The target was the ribonuclease VapC: MSAKPVSRYRNASGLLAALDSTHPEHEAAQEAIMAAGLLVMSPLLLAELDHVATRELGREAAVSAIDDIRGWMRRGRVSVPEITEGHLGIAQTVRSRYPALDLDLTDVVNVALAADYDTDAILTLDRRNFRAVRPLGHHKAFRVLPDDLPL

The starting design was a 92-residue minibinder: MSSSLERLRELARRVLAAKQSGEIELPPSFDSRDSPFNLYQLVFYGHLLVEAERGDESAARDLEEFDRWAERQIRRHPEEVERFLREQLGRF

This is the structural model for those sequences.
Amino acid sequence: MSAKPVSRYRNASGLLAALDSTHPEHEAAQEAIMAAGLLVMSPLLLAELDHVATRELGREAAVSAIDDIRGWMRRGRVSVPEITEGHLGIAQTVRSRYPALDLDLTDVVNVALAADYDTDAILTLDRRNFRAVRPLGHHKAFRVLPDDLPL
Amino acid sequence: MSSSLERLRELARRVLAAKQSGEIELPPSFDSRDSPFNLYQLVFYGHLLVEAERGDESAARDLEEFDRWAERQIRRHPEEVERFLREQLGRF
């Protein structure tokens, strides 16, 4: 566990890796994305991606990443669902259940959306939180991708 | 390009056409791991094929990545992919 401040934009980490060919985990992140069916991206996740890509790779890279996501949405690969009052209620319940974890709103909205879409798969390089948090539906544990991809 | 990849591309085109005509609908739930390629992947692949043929450079780049990934699946699970292709090409 790092003793230094944790990046506030951890939830976009897997997407950033998939979009940046120089990232050490680029190929693994792409493999996870290719293997998925529908990719569900919260609006909060998109905001994190825009910020992180701008900071790490520059404004042009961030614009390009969002345009790539637009193309994926057009081709039925990505869904960006509305975040409702109900989603936020569930998210806050999850946050309160794990007071020892440093869960932010994007983390817990992802837990709510995973239940909506009946999936146990989360694409993130932030393995600690999603190893500890239990999915809400019938799944027993999250598959934290790309780490948990089958061989 | 392998024979299996050519057949997968043909399947993707048929699946996209069937979806666009309303002959099939994509399931609301897709937590099935019984198939080496799911309908969401096949529709996406079909779109990439059509758009790349029309000169869309973004689609062409994504198509190259998808082809490489699909070839890896074919190499890793050759008997499973062969059964899948025979079954699905007979269906569509």
């Amino acid at each position: 566990m790092s003793a230094k401040p944790v990046s506030r934009y951890r939830n976009a980490s897997g997407l950033l890796a998939a979009l940046d060919s120089t990232h050490p985990e680029h190929e693994a992140a792409q493999e996870a994305i290719m293997a998925a069916g529908l990719l569900v991206m919260s609006p909060l996740l998109l905001a994190e991606l825009d910020h992180v890509a701008t900071r790490e790779l520059g404004r042009e890279a961030a614009v390009s990443a969002i345009d790539d996501i637009r193309g994926w949405m057009r081709r039925g690969r990505v869904s960006v669902p509305e975040i409702t009052e109900g989603h936020l209620g569930i998210a806050q319940t999850v946050r309160s259940r794990y007071p020892a974890l440093d869960l932010d709103l994007t983390d817990v909205v992802n837990v709510a959306l995973a239940a909506d879409y009946d999936t146990d798969a989360i694409l993130t390089l932030d393995r600690r939180n999603f190893r500890a948090v239990r999915p809400l539906g019938h799944h027993k544990a999250f598959r934290v991708l790309p780490d948990d991809l089958p061989l | 390009m392998s024979s299996s990849l050519e057949r997968l591309r043909e399947l993707a085109r048929r699946v996209l056409a069937a979806k666009q005509s309303g002959e099939i609908e994509l399931p609301p739930s897709f937590d099935s791991r019984d198939s080496p390629f799911n309908l969401y992947q096949l529709v996406f692949y079909g779109h990439l094929l059509v758009e790349a043929e029309r000169g869309d450079e973004s689609a062409a780049r994504d198509l190259e990545e998808f082809d490489r990934w699909a070839e890896r699946q074919i190499r890793r699970h050759p008997e499973e992919v062969e059964r899948f292709l025979r079954e699905q090409l007979g269906r569509f």

All structures and effects on binding described here are a prediction model's presumably reasonable guesses, not measurements.

The first change, Arg33Lys, was expected to leave binding about as it was. In a binder loop, Arg33 had sat near the target's Arg143, positive against positive, whereas the lysine made no consistent contact. Relieving that repulsion apparently mattered little, and the starting design remained the parent.

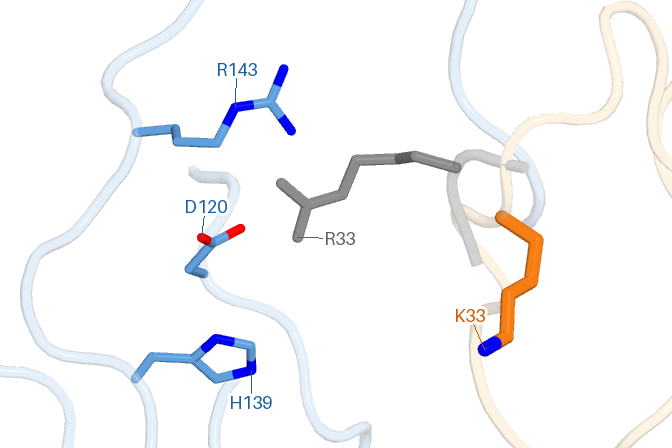
Arg33Lys, with the old side chain in gray, the new one in orange, and the target's Asp120, His139 and Arg143 in blue. These views use one predicted model apiece and draw its polar contacts as dashes; the description keeps to bonds found in a majority of the models.

The Glu51Met variant showed reduced predicted binding and was dropped. Glu51, on the binder's second helix, had lain against the target's Arg75 and formed a salt bridge with it; the neutral methionine only grazed it. The binder's Asp56 picked up a bridge to Arg75, but Leu48 and Asp62 lost their hold on that arginine, and binder Arg76 lost its bridge to target Glu31. A hydrophobic chain seemed a poor substitute for the carboxylate.

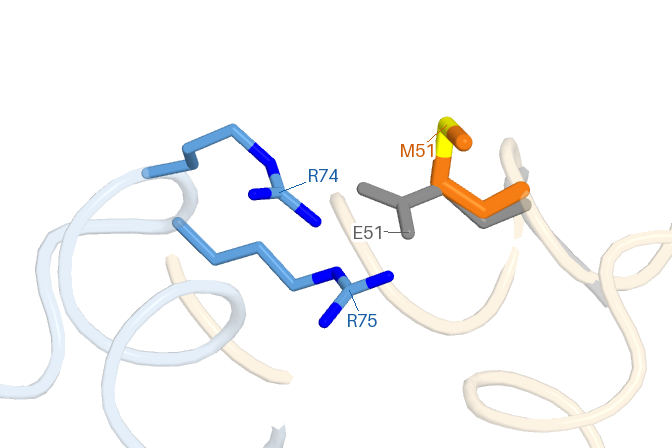
Glu51Met, with the target's Arg74 and Arg75.

The next design combined His47Gln and Glu51Ser, both on the second helix, and was predicted to bind more weakly than the parent. Glutamine rested against the target's Arg75 as histidine had, but serine hardly reached it. The bridges from binder Glu51 and Asp62 again disappeared as Asp56 stepped in. That recurrence pointed to position 51, although His47Gln may have contributed, and neither change was kept.

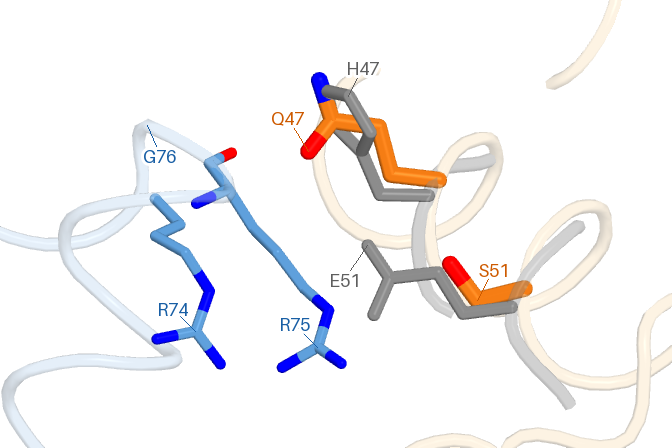
His47Gln and Glu51Ser, with the target's Arg74, Arg75 and Gly76.

Ala59Gly, on the binder's third helix, was expected to improve binding, and this design became the parent. Alanine and glycine alike only brushed the target's Arg75, so local contacts did not explain the gain. Farther along the helix, Phe66 now settled against the target's Met34, perhaps because losing the methyl group let the helix sit a little differently.

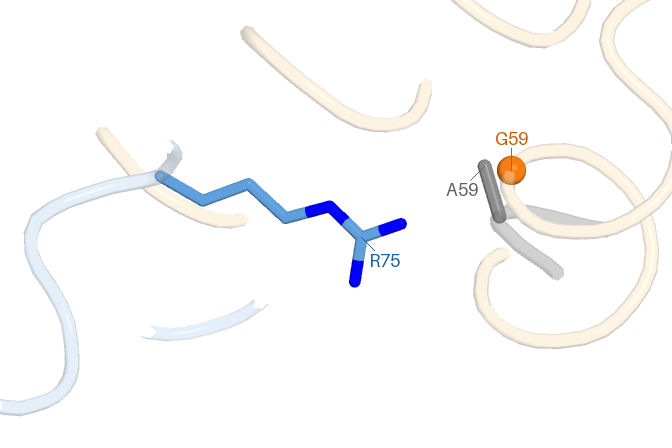
Ala59Gly, with the target's Arg75.

The variant carrying Tyr40Arg and Asp62Ala showed greatly reduced predicted binding and was set aside. On the second helix, arginine preserved the tyrosine's contact with the target's Gly37 and Leu38 and added a hydrogen bond to the backbone of target Gly76. On the third, alanine gave up the aspartate's salt bridge to target Arg75. Either the new charge beside a nonpolar patch or the missing bridge could have been responsible.

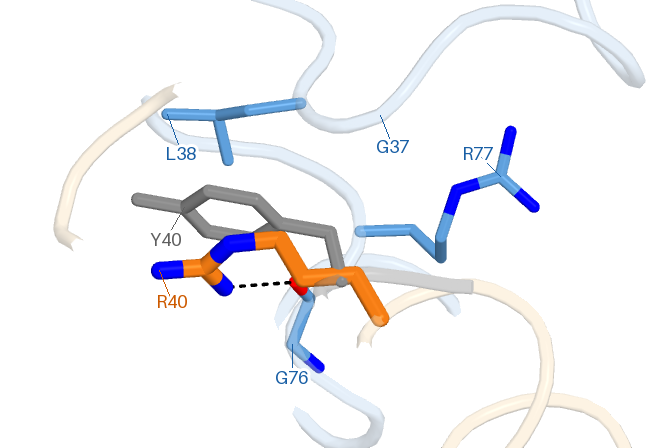
Tyr40Arg, with the target's Gly37, Leu38, Gly76 and Arg77.

With Glu65Asn, on the third helix, the binder was predicted to bind more strongly than the parent, and the change was carried forward. Glutamate had only skimmed the target's Gln30 and Met34, and asparagine had no lasting contact. Meanwhile, the binder's loop residue Asn38 gained a hydrogen bond to the backbone of target Ala36. The benefit therefore looked indirect, and its cause remained uncertain.

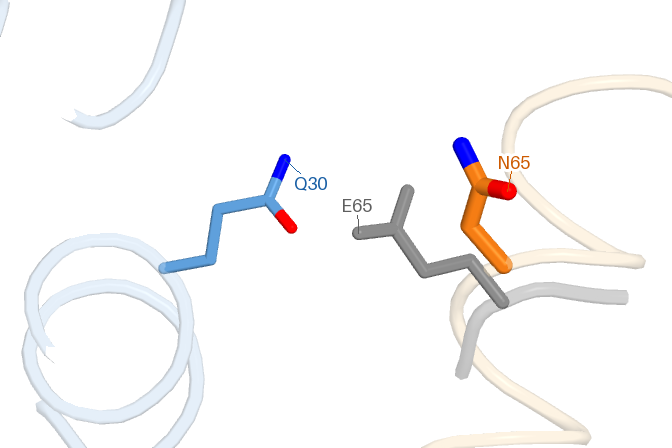
Glu65Asn, with the target's Gln30.

Phe44Ile was expected to weaken binding severely and was not kept. From the second helix, the phenylalanine had nestled against the target's Trp72, Arg75 and Arg77; with isoleucine, the binder could no longer be placed reliably on the target. An aromatic face suits both tryptophan and the flat, charged ends of arginines, and a branched aliphatic chain probably could not replace it.

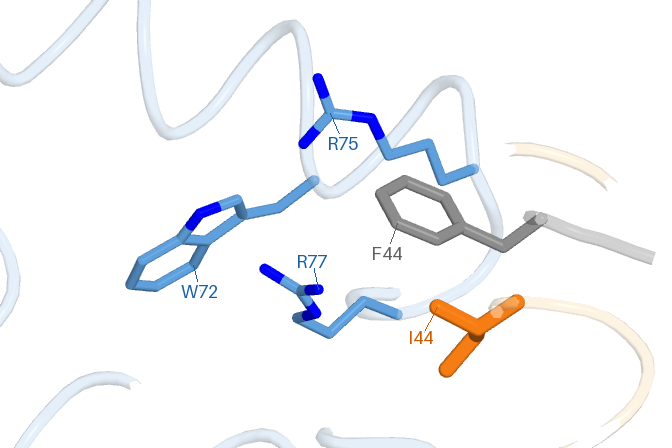
Phe44Ile, with the target's Trp72, Arg75 and Arg77.

The Ser4Ala variant showed essentially unchanged predicted binding, so the parent stood. This position on the first helix made no persistent contact with the target as either residue. The hydrogen bond between binder Asn38 and target Ala36 vanished at no evident cost, suggesting that it contributed little.

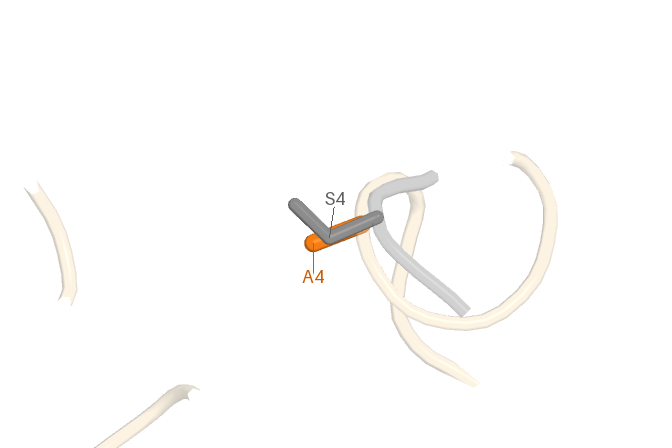
Ser4Ala, with no target residue near enough to be drawn.

Next came Trp69Asn, and this binder was predicted to bind far more weakly than the parent. On the third helix, tryptophan had covered the target's Met34 and Ala35 while hydrogen bonding to its Glu31. Asparagine retained only the Met34 contact. The binder also lost Gln41's bond to the Ala35 backbone and Arg72's bridge to Glu31. The indole's pairing of a broad nonpolar surface with a hydrogen bond donor seemed well matched to this target helix, and tryptophan stayed.

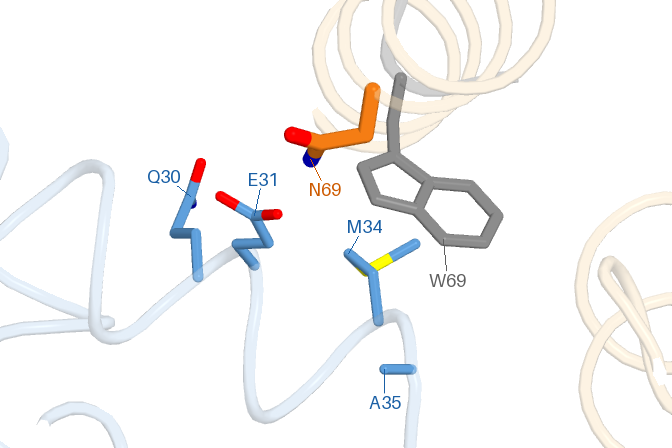
Trp69Asn, with the target's Gln30, Glu31, Met34 and Ala35.

Tyr40Arg, now made alone, was expected to weaken binding sharply and was discarded. Arginine again lay where tyrosine had, against the target's Gly37 and Leu38, and reached its Gly76 backbone, while binder Asn38 lost its bond to target Ala36. This change was thus damaging even with the binder's Asp62 intact. Presumably the new hydrogen bond could not repay the cost of exchanging a rigid ring for a flexible, charged chain.

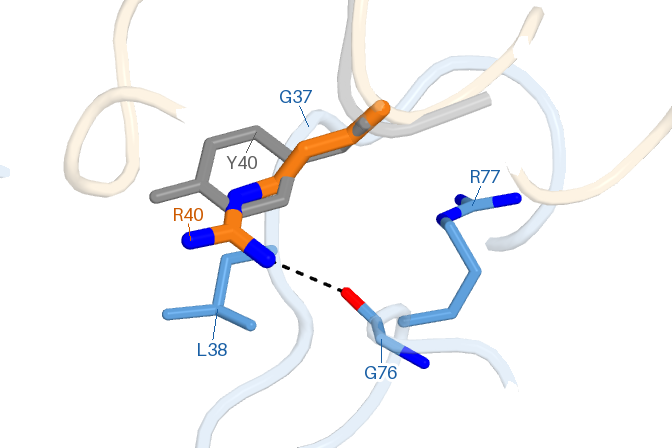
Tyr40Arg, with the target's Gly37, Leu38, Gly76 and Arg77.

The variant with Asn38Met and Gln73Arg showed improved predicted binding and became the parent. In the binder's loop, methionine gave up the hydrogen bond to target Ala36 and only lightly touched the stretch from Ala35 to Gly37, while binder Gln41 took over bonding to the Ala36 backbone. On the third helix, Arg73 replaced glutamine's hydrogen bond to target Glu31 with a salt bridge, as binder Arg76 lost its own. Better charge pairing was a plausible explanation, but neither change was tested alone.

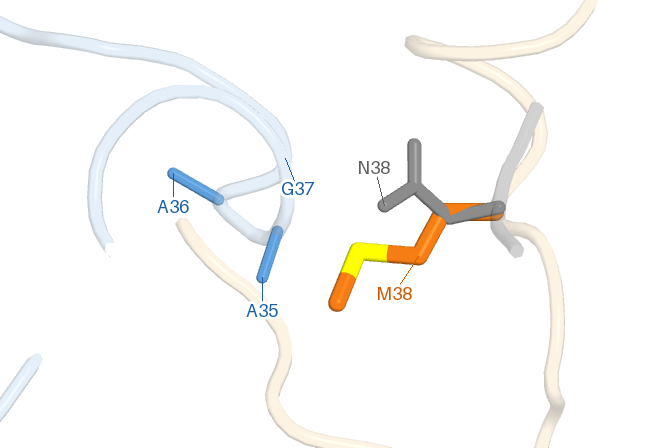
Asn38Met, with the target's Ala35, Ala36 and Gly37.

A design pairing Gln41Leu with Glu51Ala, both on the second helix, was predicted to bind much more weakly than the parent and was dropped. Glutamine had hydrogen bonded to the target backbone at Met34, Ala35 and Ala36; leucine, with no polar group to offer, leaned on target Arg77. Alanine forfeited the bridge to target Arg75. The binder shifted, losing contacts made by its Leu48, Asp62 and Trp69 and bringing its Asp31 near the like-charged target Asp118. New contacts from binder Phe30 and Asp56 apparently could not replace the polar anchors.

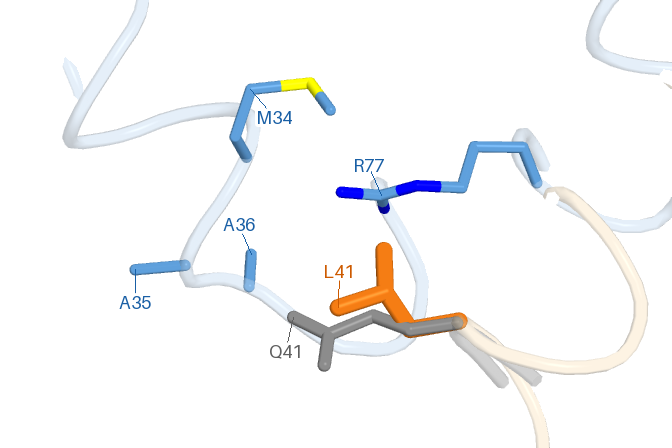
Gln41Leu, with the target's Met34, Ala35, Ala36 and Arg77.

Together, Tyr40Phe and Glu51Leu were expected to weaken binding greatly, and neither was retained. Phenylalanine kept the ring against the target's Gly37 and Leu38, while leucine lay against target Arg75 without pairing with its charge. The binder's Leu48 and Asp62 lost their interactions with Arg75, and its Arg73 lost the bridge to target Glu31. Earlier designs made position 51 the likelier cause, though a role for the tyrosine hydroxyl could not be excluded.

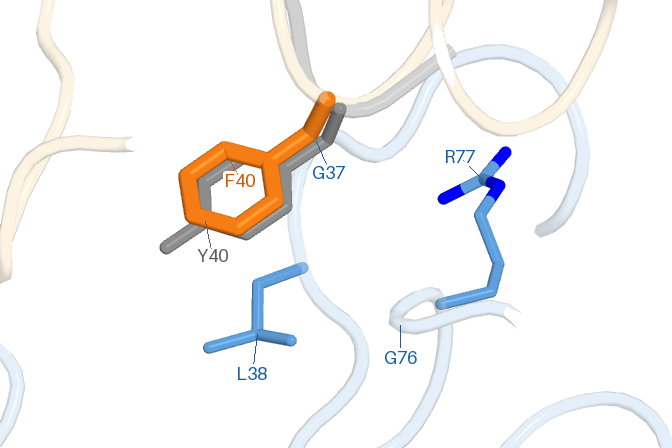
Tyr40Phe, with the target's Gly37, Leu38, Gly76 and Arg77.

The variant with His47Thr and Gly59Thr showed much poorer predicted binding, leaving the parent in place. As before, position 47 rested on the target's Arg75 and position 59 scarcely met it. Binder Arg73 lost its bridge to target Glu31, while binder Met38 gained contact with target Ala36 and binder Asp62 a hydrogen bond to target Trp72. These exchanges hardly explained so large a loss; threonine's branched side chain may have fitted poorly in the two helices.

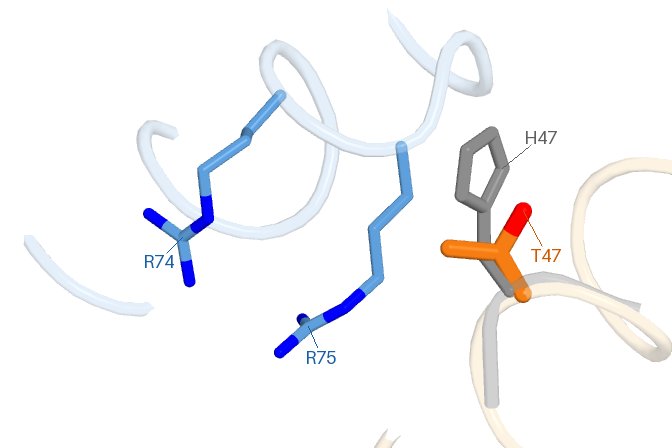
His47Thr, with the target's Arg74 and Arg75.

With Phe44Val and Asn65Gly, the binder was predicted to bind far more weakly than the parent, and both changes were discarded. Phe44 had sat against the target's Trp72, Arg75 and Arg77, and Asn65 had just grazed its Met34, but now no reliable binding arrangement emerged. The resemblance to Phe44Ile implicated the missing ring, although glycine might also have loosened the third helix.

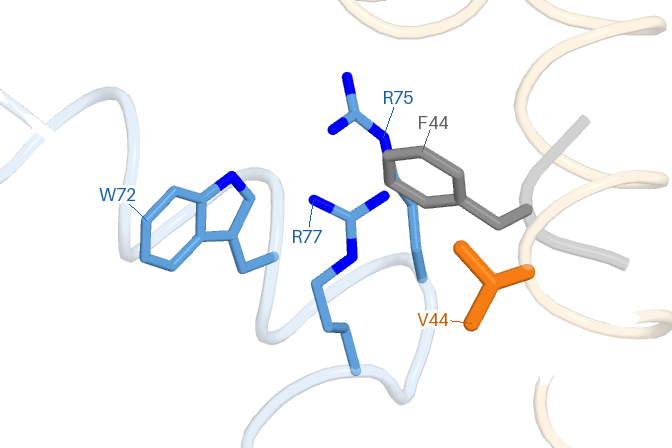
Phe44Val, with the target's Trp72, Arg75 and Arg77.

The best design overall carried Asn38Met, Ala59Gly, Glu65Asn and Gln73Arg. It had a confidently modelled interface and was predicted to bind far better than the starting design.

Its sequence was: MSSSLERLRELARRVLAAKQSGEIELPPSFDSRDSPFMLYQLVFYGHLLVEAERGDESGARDLENFDRWAERRIRRHPEEVERFLREQLGRF

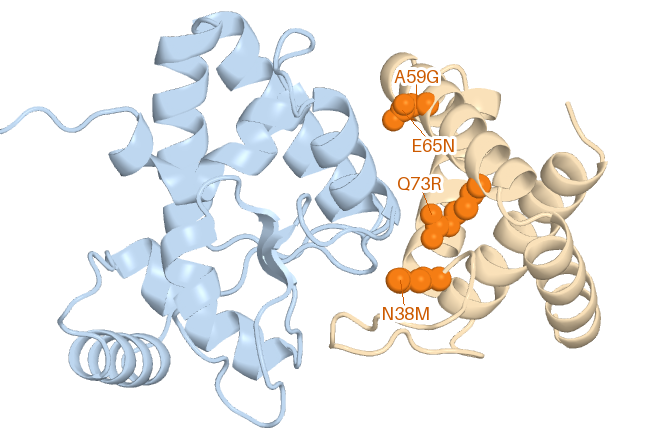
The whole final complex, with the target in pale blue, the binder in pale orange, and side chains that differ from the start as orange spheres.

Against this target, the predictions favored a binder with aromatic anchors: Phe44 against the target's Trp72, Arg75 and Arg77, Tyr40 over its Gly37 and Leu38, and Trp69 across its Glu31, Met34 and Ala35. Around these they favored polar partners: binder Gln41 for the target backbone from Met34 to Ala36, the acidic Glu51 and Asp62 for target Arg75, and possibly a positive charge at position 73 for target Glu31. The binder's His47 and Leu48 added packing around Arg75, and its Phe66 did so at Met34.

The predicted gains came mostly from the margins of the interface, including glycine at position 59 and asparagine at 65. The changes to avoid were those that replaced an aromatic anchor with an aliphatic, small polar or charged side chain, or removed the acid at 51. On the less certain evidence of paired changes, the predictions also disfavored leucine at 41 and threonines at 47 and 59.